Shaping a minibinder around a target tyrosine

A tyrosine sits on a helix of the target, flanked by small alanines, offering a binder both an aromatic ring and a hydroxyl group. The target is immunity protein 26 of a polymorphic toxin system from Actinomycetes, possibly just one domain of it. All structures and outcomes here are computed, so gains and losses reflect predictions rather than measured affinities.

Target sequence: MVRQRPKLGDVFVVPLDDGKFGVGQVVGTYGKESYFFAIFDVVIPLEHANRQAVEAVDRPVLFLALSMDAKLYAGHWRVVGQEPVPPEVPLPAYKEAVGSPPNFEVVDYSGTRRRPATAAEAHTLPNRKVVAPVRVEKALRAHLGLEPWLDAFNELRPEGRATTADLFNRR

Starting binder, 76 residues: GEKLYPRDEAEVYIFQFVADLFEENNESVEDVGVTSEELREYVRRFFSKPSKGLWTYEDQLALARKIKAEIRKDHQ

A model of the two together, with the target as the first chain:
Amino acid sequence: MVRQRPKLGDVFVVPLDDGKFGVGQVVGTYGKESYFFAIFDVVIPLEHANRQAVEAVDRPVLFLALSMDAKLYAGHWRVVGQEPVPPEVPLPAYKEAVGSPPNFEVVDYSGTRRRPATAAEAHTLPNRKVVAPVRVEKALRAHLGLEPWLDAFNELRPEGRATTADLFNRR
Amino acid sequence: GEKLYPRDEAEVYIFQFVADLFEENNESVEDVGVTSEELREYVRRFFSKPSKGLWTYEDQLALARKIKAEIRKDHQ
């Protein structure tokens, strides 16, 4: 059964060669068509996929990508459960140019919170980018040595990226 | 199998399938100089003729391949 729309917390499996699976979770949304996927640093065997997949949400986040749901729609990635999103998922923050001439704002992962950017933030924060789900799948395969690592995969790693929590929450 | 999809739903996913087809070859539509808005226009162009409004997954994928080929021809 092909899932029409993924929901927050949906846990899904990403097929790998040799009957093994990667695991991801829908950890946020942006607009009507875009989703944040966390890919966890875990590989599970086929015979245990559903049972082990939902436990994987506590594993380290390997990749965190703003993407779209074509692989879920097509049934290539398959939802196998739903779990609360861990609060430690490092959802990013971005800059956006506003106006003409442009000023920059800091924008949270969902687009709902905004504030003026400092000059340093305007210089260093990334623009929002939506990536195709195949890039996420190929990055996971490259991480596991199944194909070459490409420079385009580097931006999928959450390390070193500014987060919504750091830029909008008091902590 | 034989699930049929409304035209407006199919159109949304054909856009994504084209992007994925480029990524399967270690490219992006951006690498070939096509913006997201231009890609939507390519998709819309192939929907310019009336159709039944219901599509199989294979119909959508076949159209995505044709669109990728047209983009490749235009942007070589």
């Amino acid at each position: 059964m092909v899932r029409q729309r993924p929901k927050l917390g949906d846990v899904f499996v990403v097929p790998l060669d040799d009957g093994k699976f990667g695991v991801g979770q829908v950890v946020g949304t942006y607009g009507k068509e875009s989703y944040f996927f966390a890919i966890f640093d875990v590989v599970i065997p086929l015979e245990h996929a559903n049972r082990q997949a939902v436990e994987a949400v506590d594993r380290p986040v390997l990749f965190l990508a703003l993407s779209m749901d074509a692989k879920l729609y097509a049934g290539h990635w398959r939802v196998v459960g739903q779990e609360p999103v861990p609060p430690e998922v490092p959802l990013p923050a971005y800059k956006e140019a506003v106006g003409s001439p442009p000023n920059f704002e800091v924008v949270d992962y969902s687009g709902t919170r905004r504030r003026p950017a400092t000059a340093a933030e305007a210089h260093t924060l990334p623009n929002r980018k939506v990536v195709a789900p195949v890039r996420v799948e190929k990055a996971l395969r490259a991480h596991l040595g199944l194909e070459p690592w490409l420079d385009a995969f580097n931006e999928l790693r959450p390390e070193g990226r500014a987060t919504t929590a750091d830029l909008f929450n008091r902590r | 199998g034989e699930k049929l999809y409304p035209r407006d739903e199919a159109e949304v996913y054909i856009f994504q399938f084209v992007a994925d087809l480029f990524e399967e070859n270690n490219e992006s539509v951006e690498d070939v100089g096509v913006t997201s808005e231009e890609l939507r226009e390519y998709v819309r162009r192939f929907f310019s003729k009336p159709s039944k409004g219901l599509w199989t997954y294979e119909d959508q994928l076949a159209l995505a391949r044709k669109i990728k080929a047209e983009i490749r021809k235009d942007h070589q």

That tyrosine is the target's Tyr73. The binder surrounds it with Tyr5 from a loop, Glu9, Tyr13 and Phe17 from helix 1, and Gln60 from helix 3. Further along, helix 1 meets the target's Val134 and Arg135. Each step makes substitutions in the working design, the best binder so far, and is judged against it.

Step 1, Asp20→Met + Ser28→Thr + Glu70→Gln, is predicted to diminish binding. Met20 packs against target Lys71 and Val134 but gives up the aspartate's hydrogen bond to the Val134 backbone. Thr28 leans more closely on target Arg135, while binder position 70 stays out of contact. Binder Glu9 and Glu24 also lose their packing. No single substitution can be blamed, and the starting design stays.

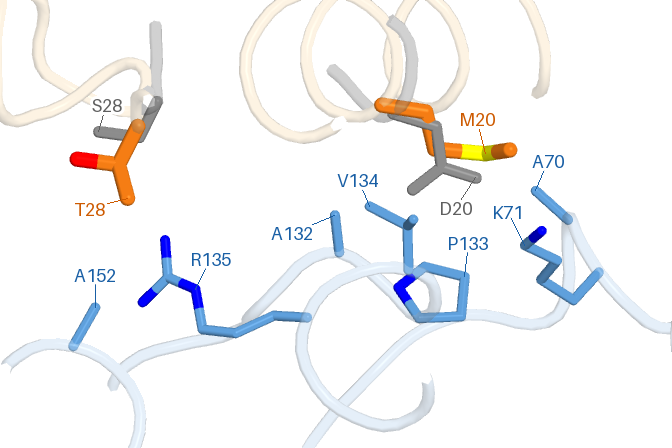
Asp20→Met and Ser28→Thr near target Lys71, Val134 and Arg135, with old side chains gray, new ones orange and target residues blue. Dashes in these pictures mark polar contacts in a single prediction; the text counts only contacts that most of the models share.

Step 2, Glu24→Asp, brings a predicted loss and is dropped. The glutamate on helix 1 rests against target Val134, whereas aspartate only grazes Val134 and Lys138, and binder Glu30 loses its salt bridge to target Lys129. The charge is the same, so the shorter reach may be the problem.

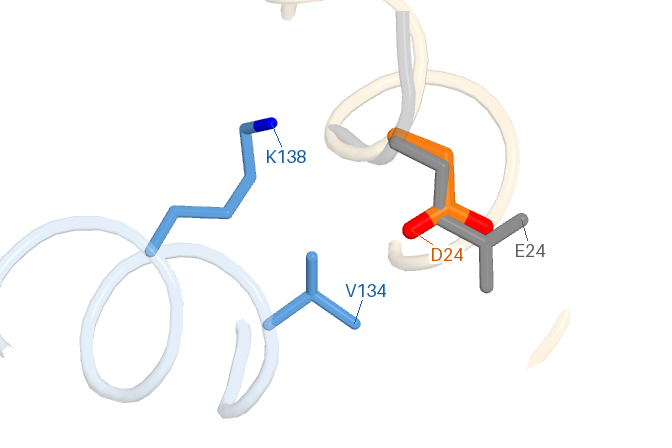
Glu24→Asp beside target Val134 and Lys138.

With Tyr57→Leu in step 3, predicted affinity is higher, and this becomes the working design. Leucine, on helix 3, keeps the packing against target Ala74 and gives up a hydrogen bond to target His76. Binder Phe17 now reaches Ala74 too, suggesting that a smaller side chain lets the nonpolar groups settle together.

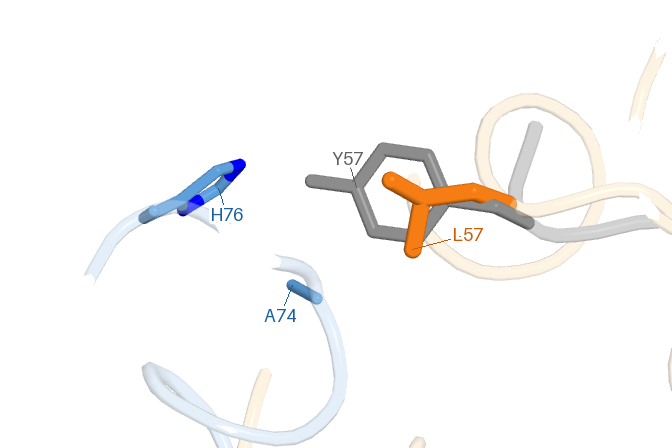
Tyr57→Leu beside target Ala74 and His76.

Step 4, Glu24→Met, is computed to be strongly unfavorable and is discarded. Methionine packs on target Val134 just as glutamate does, though a distant salt bridge between binder Arg40 and target Glu33 disappears. The contacts don't explain so large a drop.

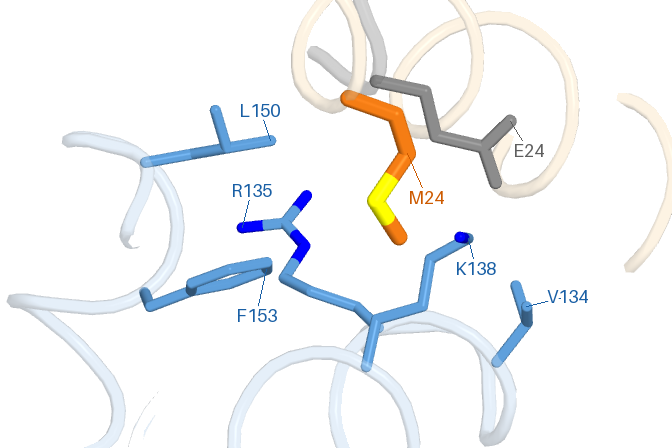
Glu24→Met near target Val134, Arg135 and Lys138, with the old binder laid onto the new pose.

Step 5, Val12→Ile + Asp20→Met + Leu57→Ile, is predicted to boost binding, and all three are kept. Where Val12 only brushes target Glu33, Ile12 packs against target Arg3. Met20 again trades away the hydrogen bond, holding on to target Pro133 and Val134 and adding Lys71. Ile57 touches target Tyr73 as well as Ala74. The broader packing plausibly outweighs the lost polar contacts, which include the Arg40 salt bridge. Met20 has now appeared in both a loss and a gain, so its own effect is unsettled.

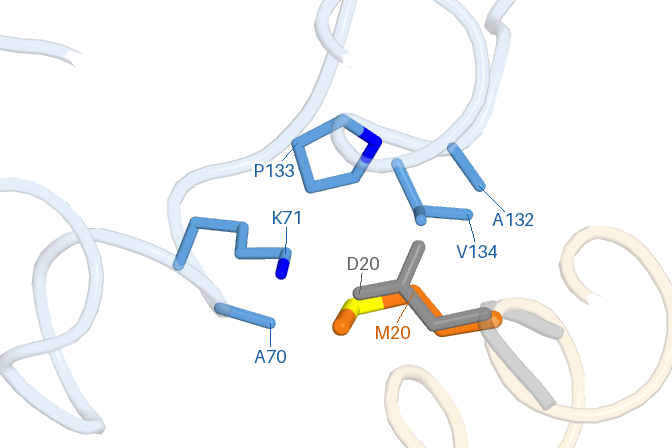
Asp20→Met among target Ala70, Lys71, Ala132, Pro133 and Val134.

Step 6, Pro6→His + Gln16→Asn + Phe17→Leu, gives a large predicted loss and is rejected. The binder can no longer be placed reliably. In the working design, Pro6 hardly meets the target, but Gln16 hydrogen-bonds to the backbone of target Asp69 and Ala70, and Phe17 covers target Ala70, Tyr73 and Ala74. Shortening one and removing the other's ring could each undermine the fit.

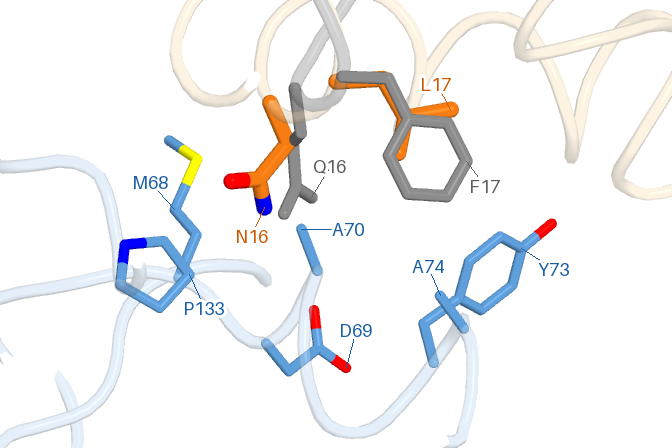
Gln16→Asn and Phe17→Leu near target Met68, Asp69, Ala70, Tyr73 and Ala74.

After Ile57→Tyr in step 7, predicted binding is reduced, so isoleucine stays. The tyrosine contacts target Ala74 but not Tyr73. Binder Phe17 loses Ala74 again, and binder Glu23 comes away from target Ala132. This mirrors step 3 and supports the idea that the ring is too bulky here.

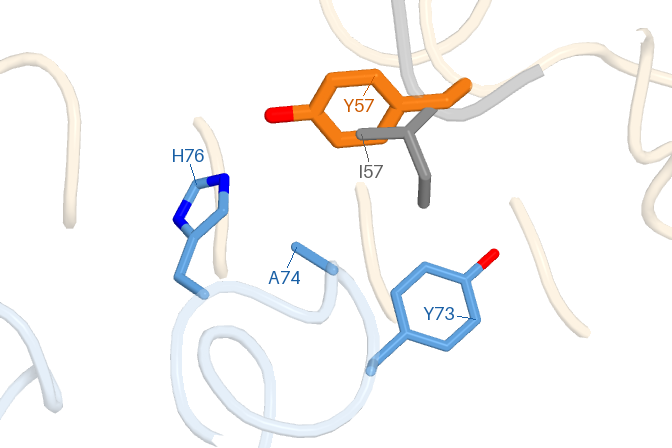
Ile57→Tyr beside target Tyr73, Ala74 and His76.

Step 8, Gln16→Met + Glu24→Leu, is predicted to diminish binding sharply and is set aside. No dependable binding pose emerges. Methionine roughly matches glutamine in length but lacks the amide that bonds to the target backbone. Glu24 is only lightly in contact by now, yet step 4 shows that position to be sensitive, so either substitution could be responsible.

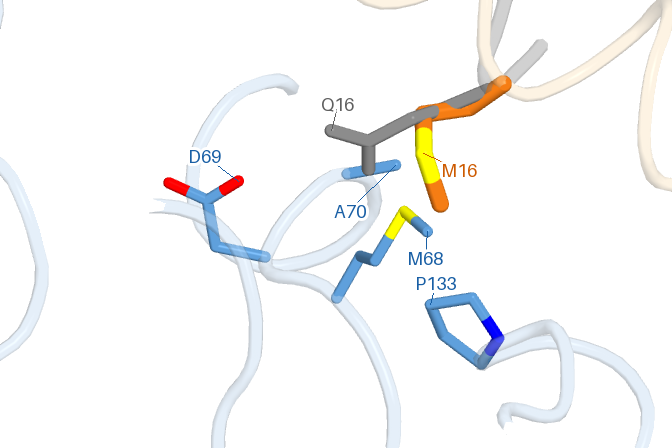
Gln16→Met near target Met68, Asp69 and Ala70.

Step 9 tries Pro6→Leu + Ile57→Met, and predicted affinity is lower. Leu6 turns a glancing contact with target Met1 into packing, and Met57 meets target Tyr73 and Ala74 as isoleucine does. The contacts offer no clear cause, though both new residues are more flexible. Neither is kept.

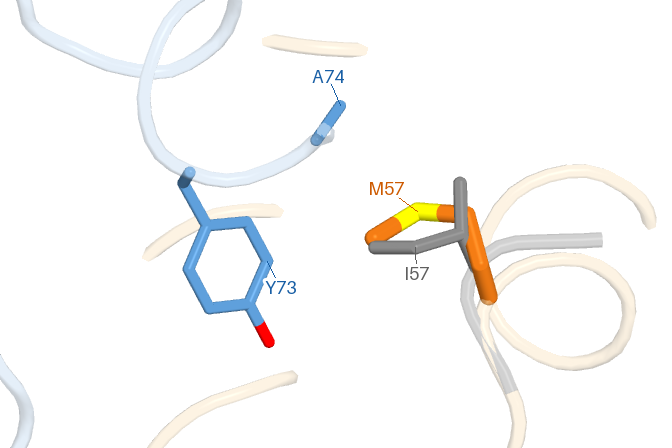
Ile57→Met against target Tyr73 and Ala74.

In step 10, Ile12→Asn + Tyr13→Asp + Glu23→Asp is computed to be highly unfavorable and is dropped. The binder's placement becomes uncertain. Tyr13 had been hydrogen-bonding to target Arg3 and Asp69 while lying against Ala70 and Tyr73. Aspartate cannot cover that surface and might be repelled by Asp69. The other substitutions put at risk Ile12's packing on Arg3 and Glu23's salt bridge to target Arg135.

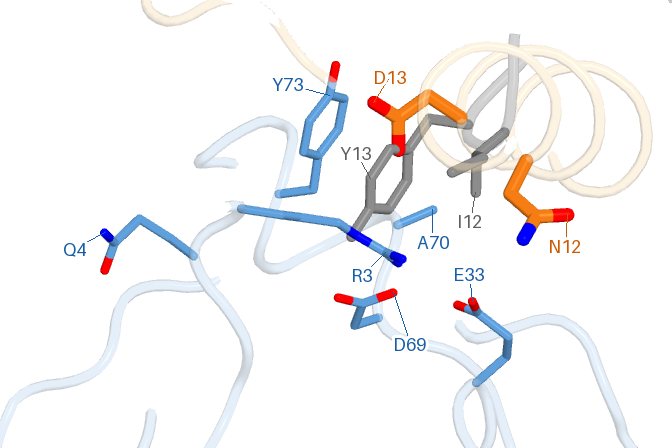
Tyr13→Asp and Ile12→Asn near target Arg3, Asp69, Ala70 and Tyr73, with the variant laid onto the earlier design's pose.

Step 11, Ile57→Thr + Gln60→Ser, leaves predicted binding greatly reduced, and the working design stands. Thr57 merely skims target Tyr73 and loses Ala74, while Ser60 has neither the glutamine's hydrogen bond to Tyr73 nor its packing. Binder Ile12 picks up target Glu33 and Glu23 loses Ala132, but the likelier cause is helix 3 letting go of the tyrosine.

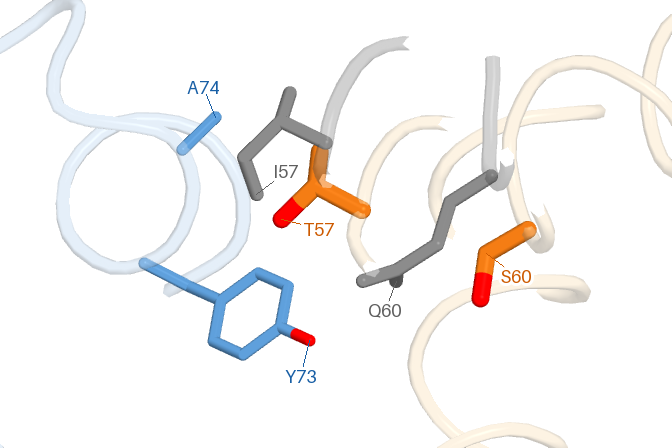
Ile57→Thr and Gln60→Ser facing target Tyr73 and Ala74.

Step 12, Tyr5→Glu + Phe17→Arg, produces a steep predicted loss and is not kept. The prediction finds no convincing arrangement of the two proteins. Both original rings pack on target Tyr73, and charged replacements are probably a poor match for that largely nonpolar patch.

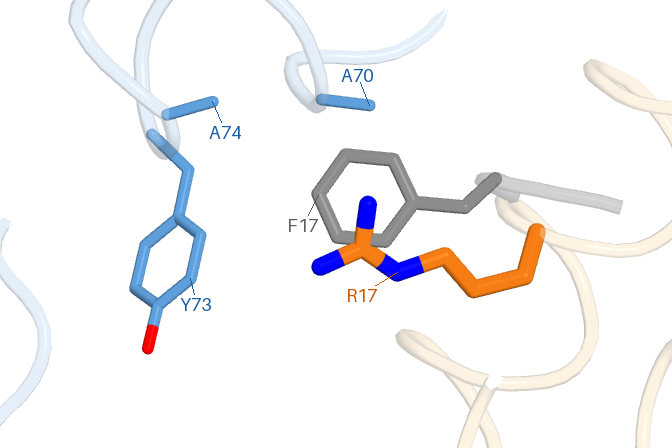
Phe17→Arg near target Ala70, Tyr73 and Ala74.

For step 13, Asn26→Asp + Ile57→Leu, predicted affinity is lower, and both are discarded. In the loop after helix 1, Asp26 keeps its contact with target Leu150 and turns a hydrogen bond with target Lys138 into a salt bridge, but it also puts negative charge near target Glu147. Leu57 loses Tyr73, and binder Glu23 loses Ala132. Repulsion, thinner packing or both may offset the new bridge.

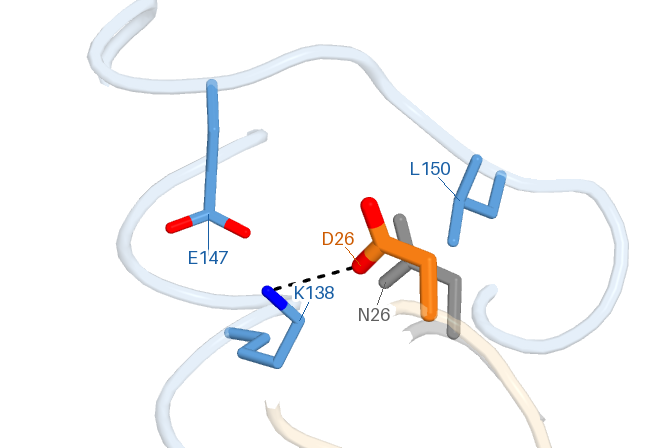
Asn26→Asp among target Lys138, Glu147 and Leu150.

Step 14, Ala19→Arg + Glu27→Thr, yields a predicted gain and is carried forward. Neither original residue has a steady target contact, and their replacements make only faint ones: Arg19 with target Met68, Val130 and Ala132, and Thr27 with Arg135. Nearby, binder Met20 gains packing on Ala132, Glu23 leaves Val134 and hydrogen-bonds to the Ala132 backbone, and Glu24 forms a backbone hydrogen bond with Lys138. The benefit may be indirect, through a better-seated helix 1.

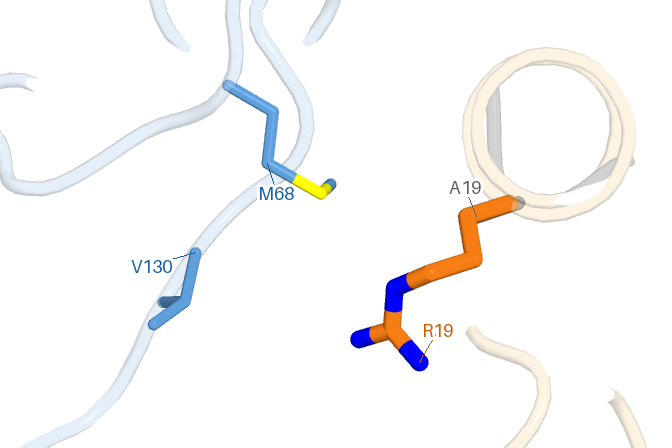
Ala19→Arg near target Met68 and Val130.

With Arg72→Leu in step 15, predicted binding is essentially unchanged, so arginine stays. This helix 3 position has no steady target contact with either residue. Hydrogen bonds appear from binder Gln16 to target Asp69 and from binder Thr27 to target Arg135, without evident benefit.

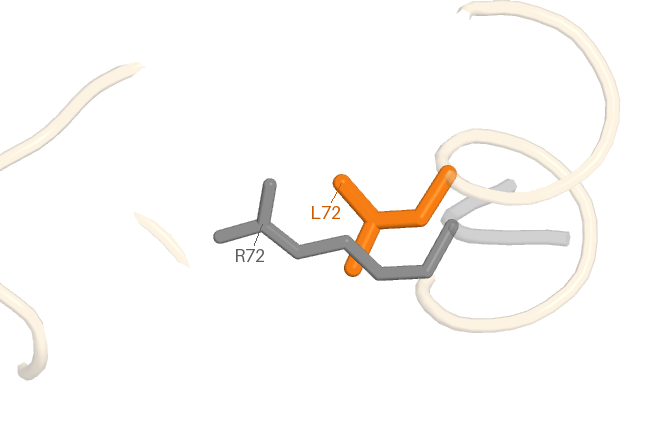
Arg72→Leu, with no target residue close enough to be drawn.

Step 16, Gln16→Tyr + Gln60→Ala, is predicted to diminish binding severely and is rejected. The modelled complex is too uncertain to read. A bulky ring is unlikely to reproduce Gln16's bonds to the target backbone, and alanine cannot make Gln60's hydrogen bond to target Tyr73.

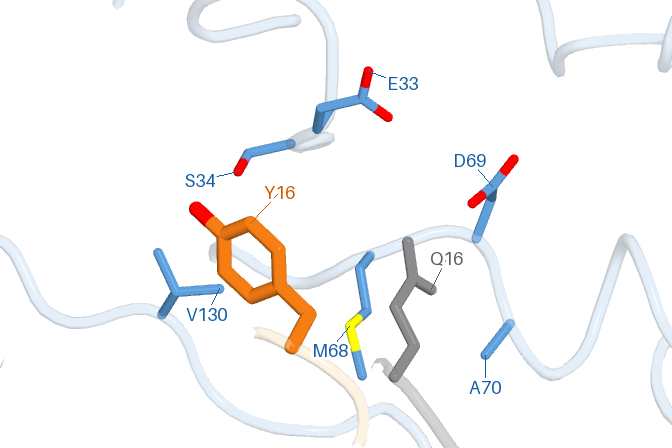
Gln16→Tyr near target Met68, Asp69 and Ala70.

The best design overall comes from step 14 and carries Val12→Ile + Ala19→Arg + Asp20→Met + Glu27→Thr + Tyr57→Ile. Its interface is confidently modelled, and its predicted binding is far better than the starting binder's.

Final binder: GEKLYPRDEAEIYIFQFVRMLFEENNTSVEDVGVTSEELREYVRRFFSKPSKGLWTIEDQLALARKIKAEIRKDHQ

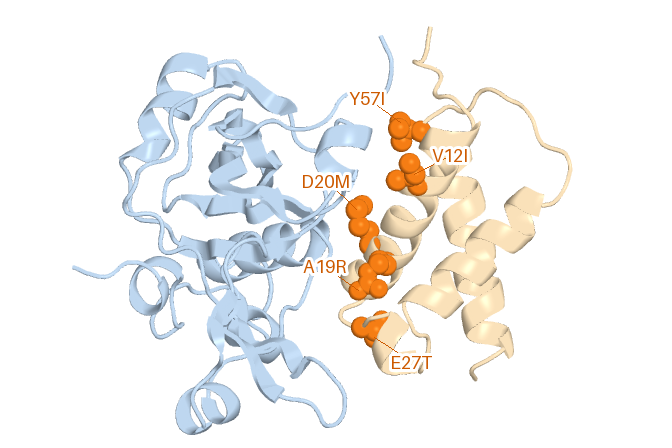
The whole final complex, with the target pale blue, the binder pale orange and side chains that differ from the start as orange spheres.

For this target, the predictions favor enclosing Tyr73 and its neighboring alanines with aromatic side chains at binder positions 5, 13 and 17, a medium-sized branched hydrophobe at 57 and a hydrogen-bonding glutamine at 60. They also favor glutamine at 16, reaching the backbone of target Asp69 and Ala70. Apart from position 57, these preferences rest on modelled contacts and combined substitutions.

Around that core, the best-predicted design has Ile12 against target Arg3, Met20 spanning target Ala70 to Val134, Glu23 paired with target Arg135, and neutral Asn26 at target Lys138. The predictions argue against tyrosine at 57 and against aspartate or methionine in place of Glu24. More tentatively, they warn against negative charge near target Glu147, replacing Gln16, and shrinking or charging the side chains that surround Tyr73.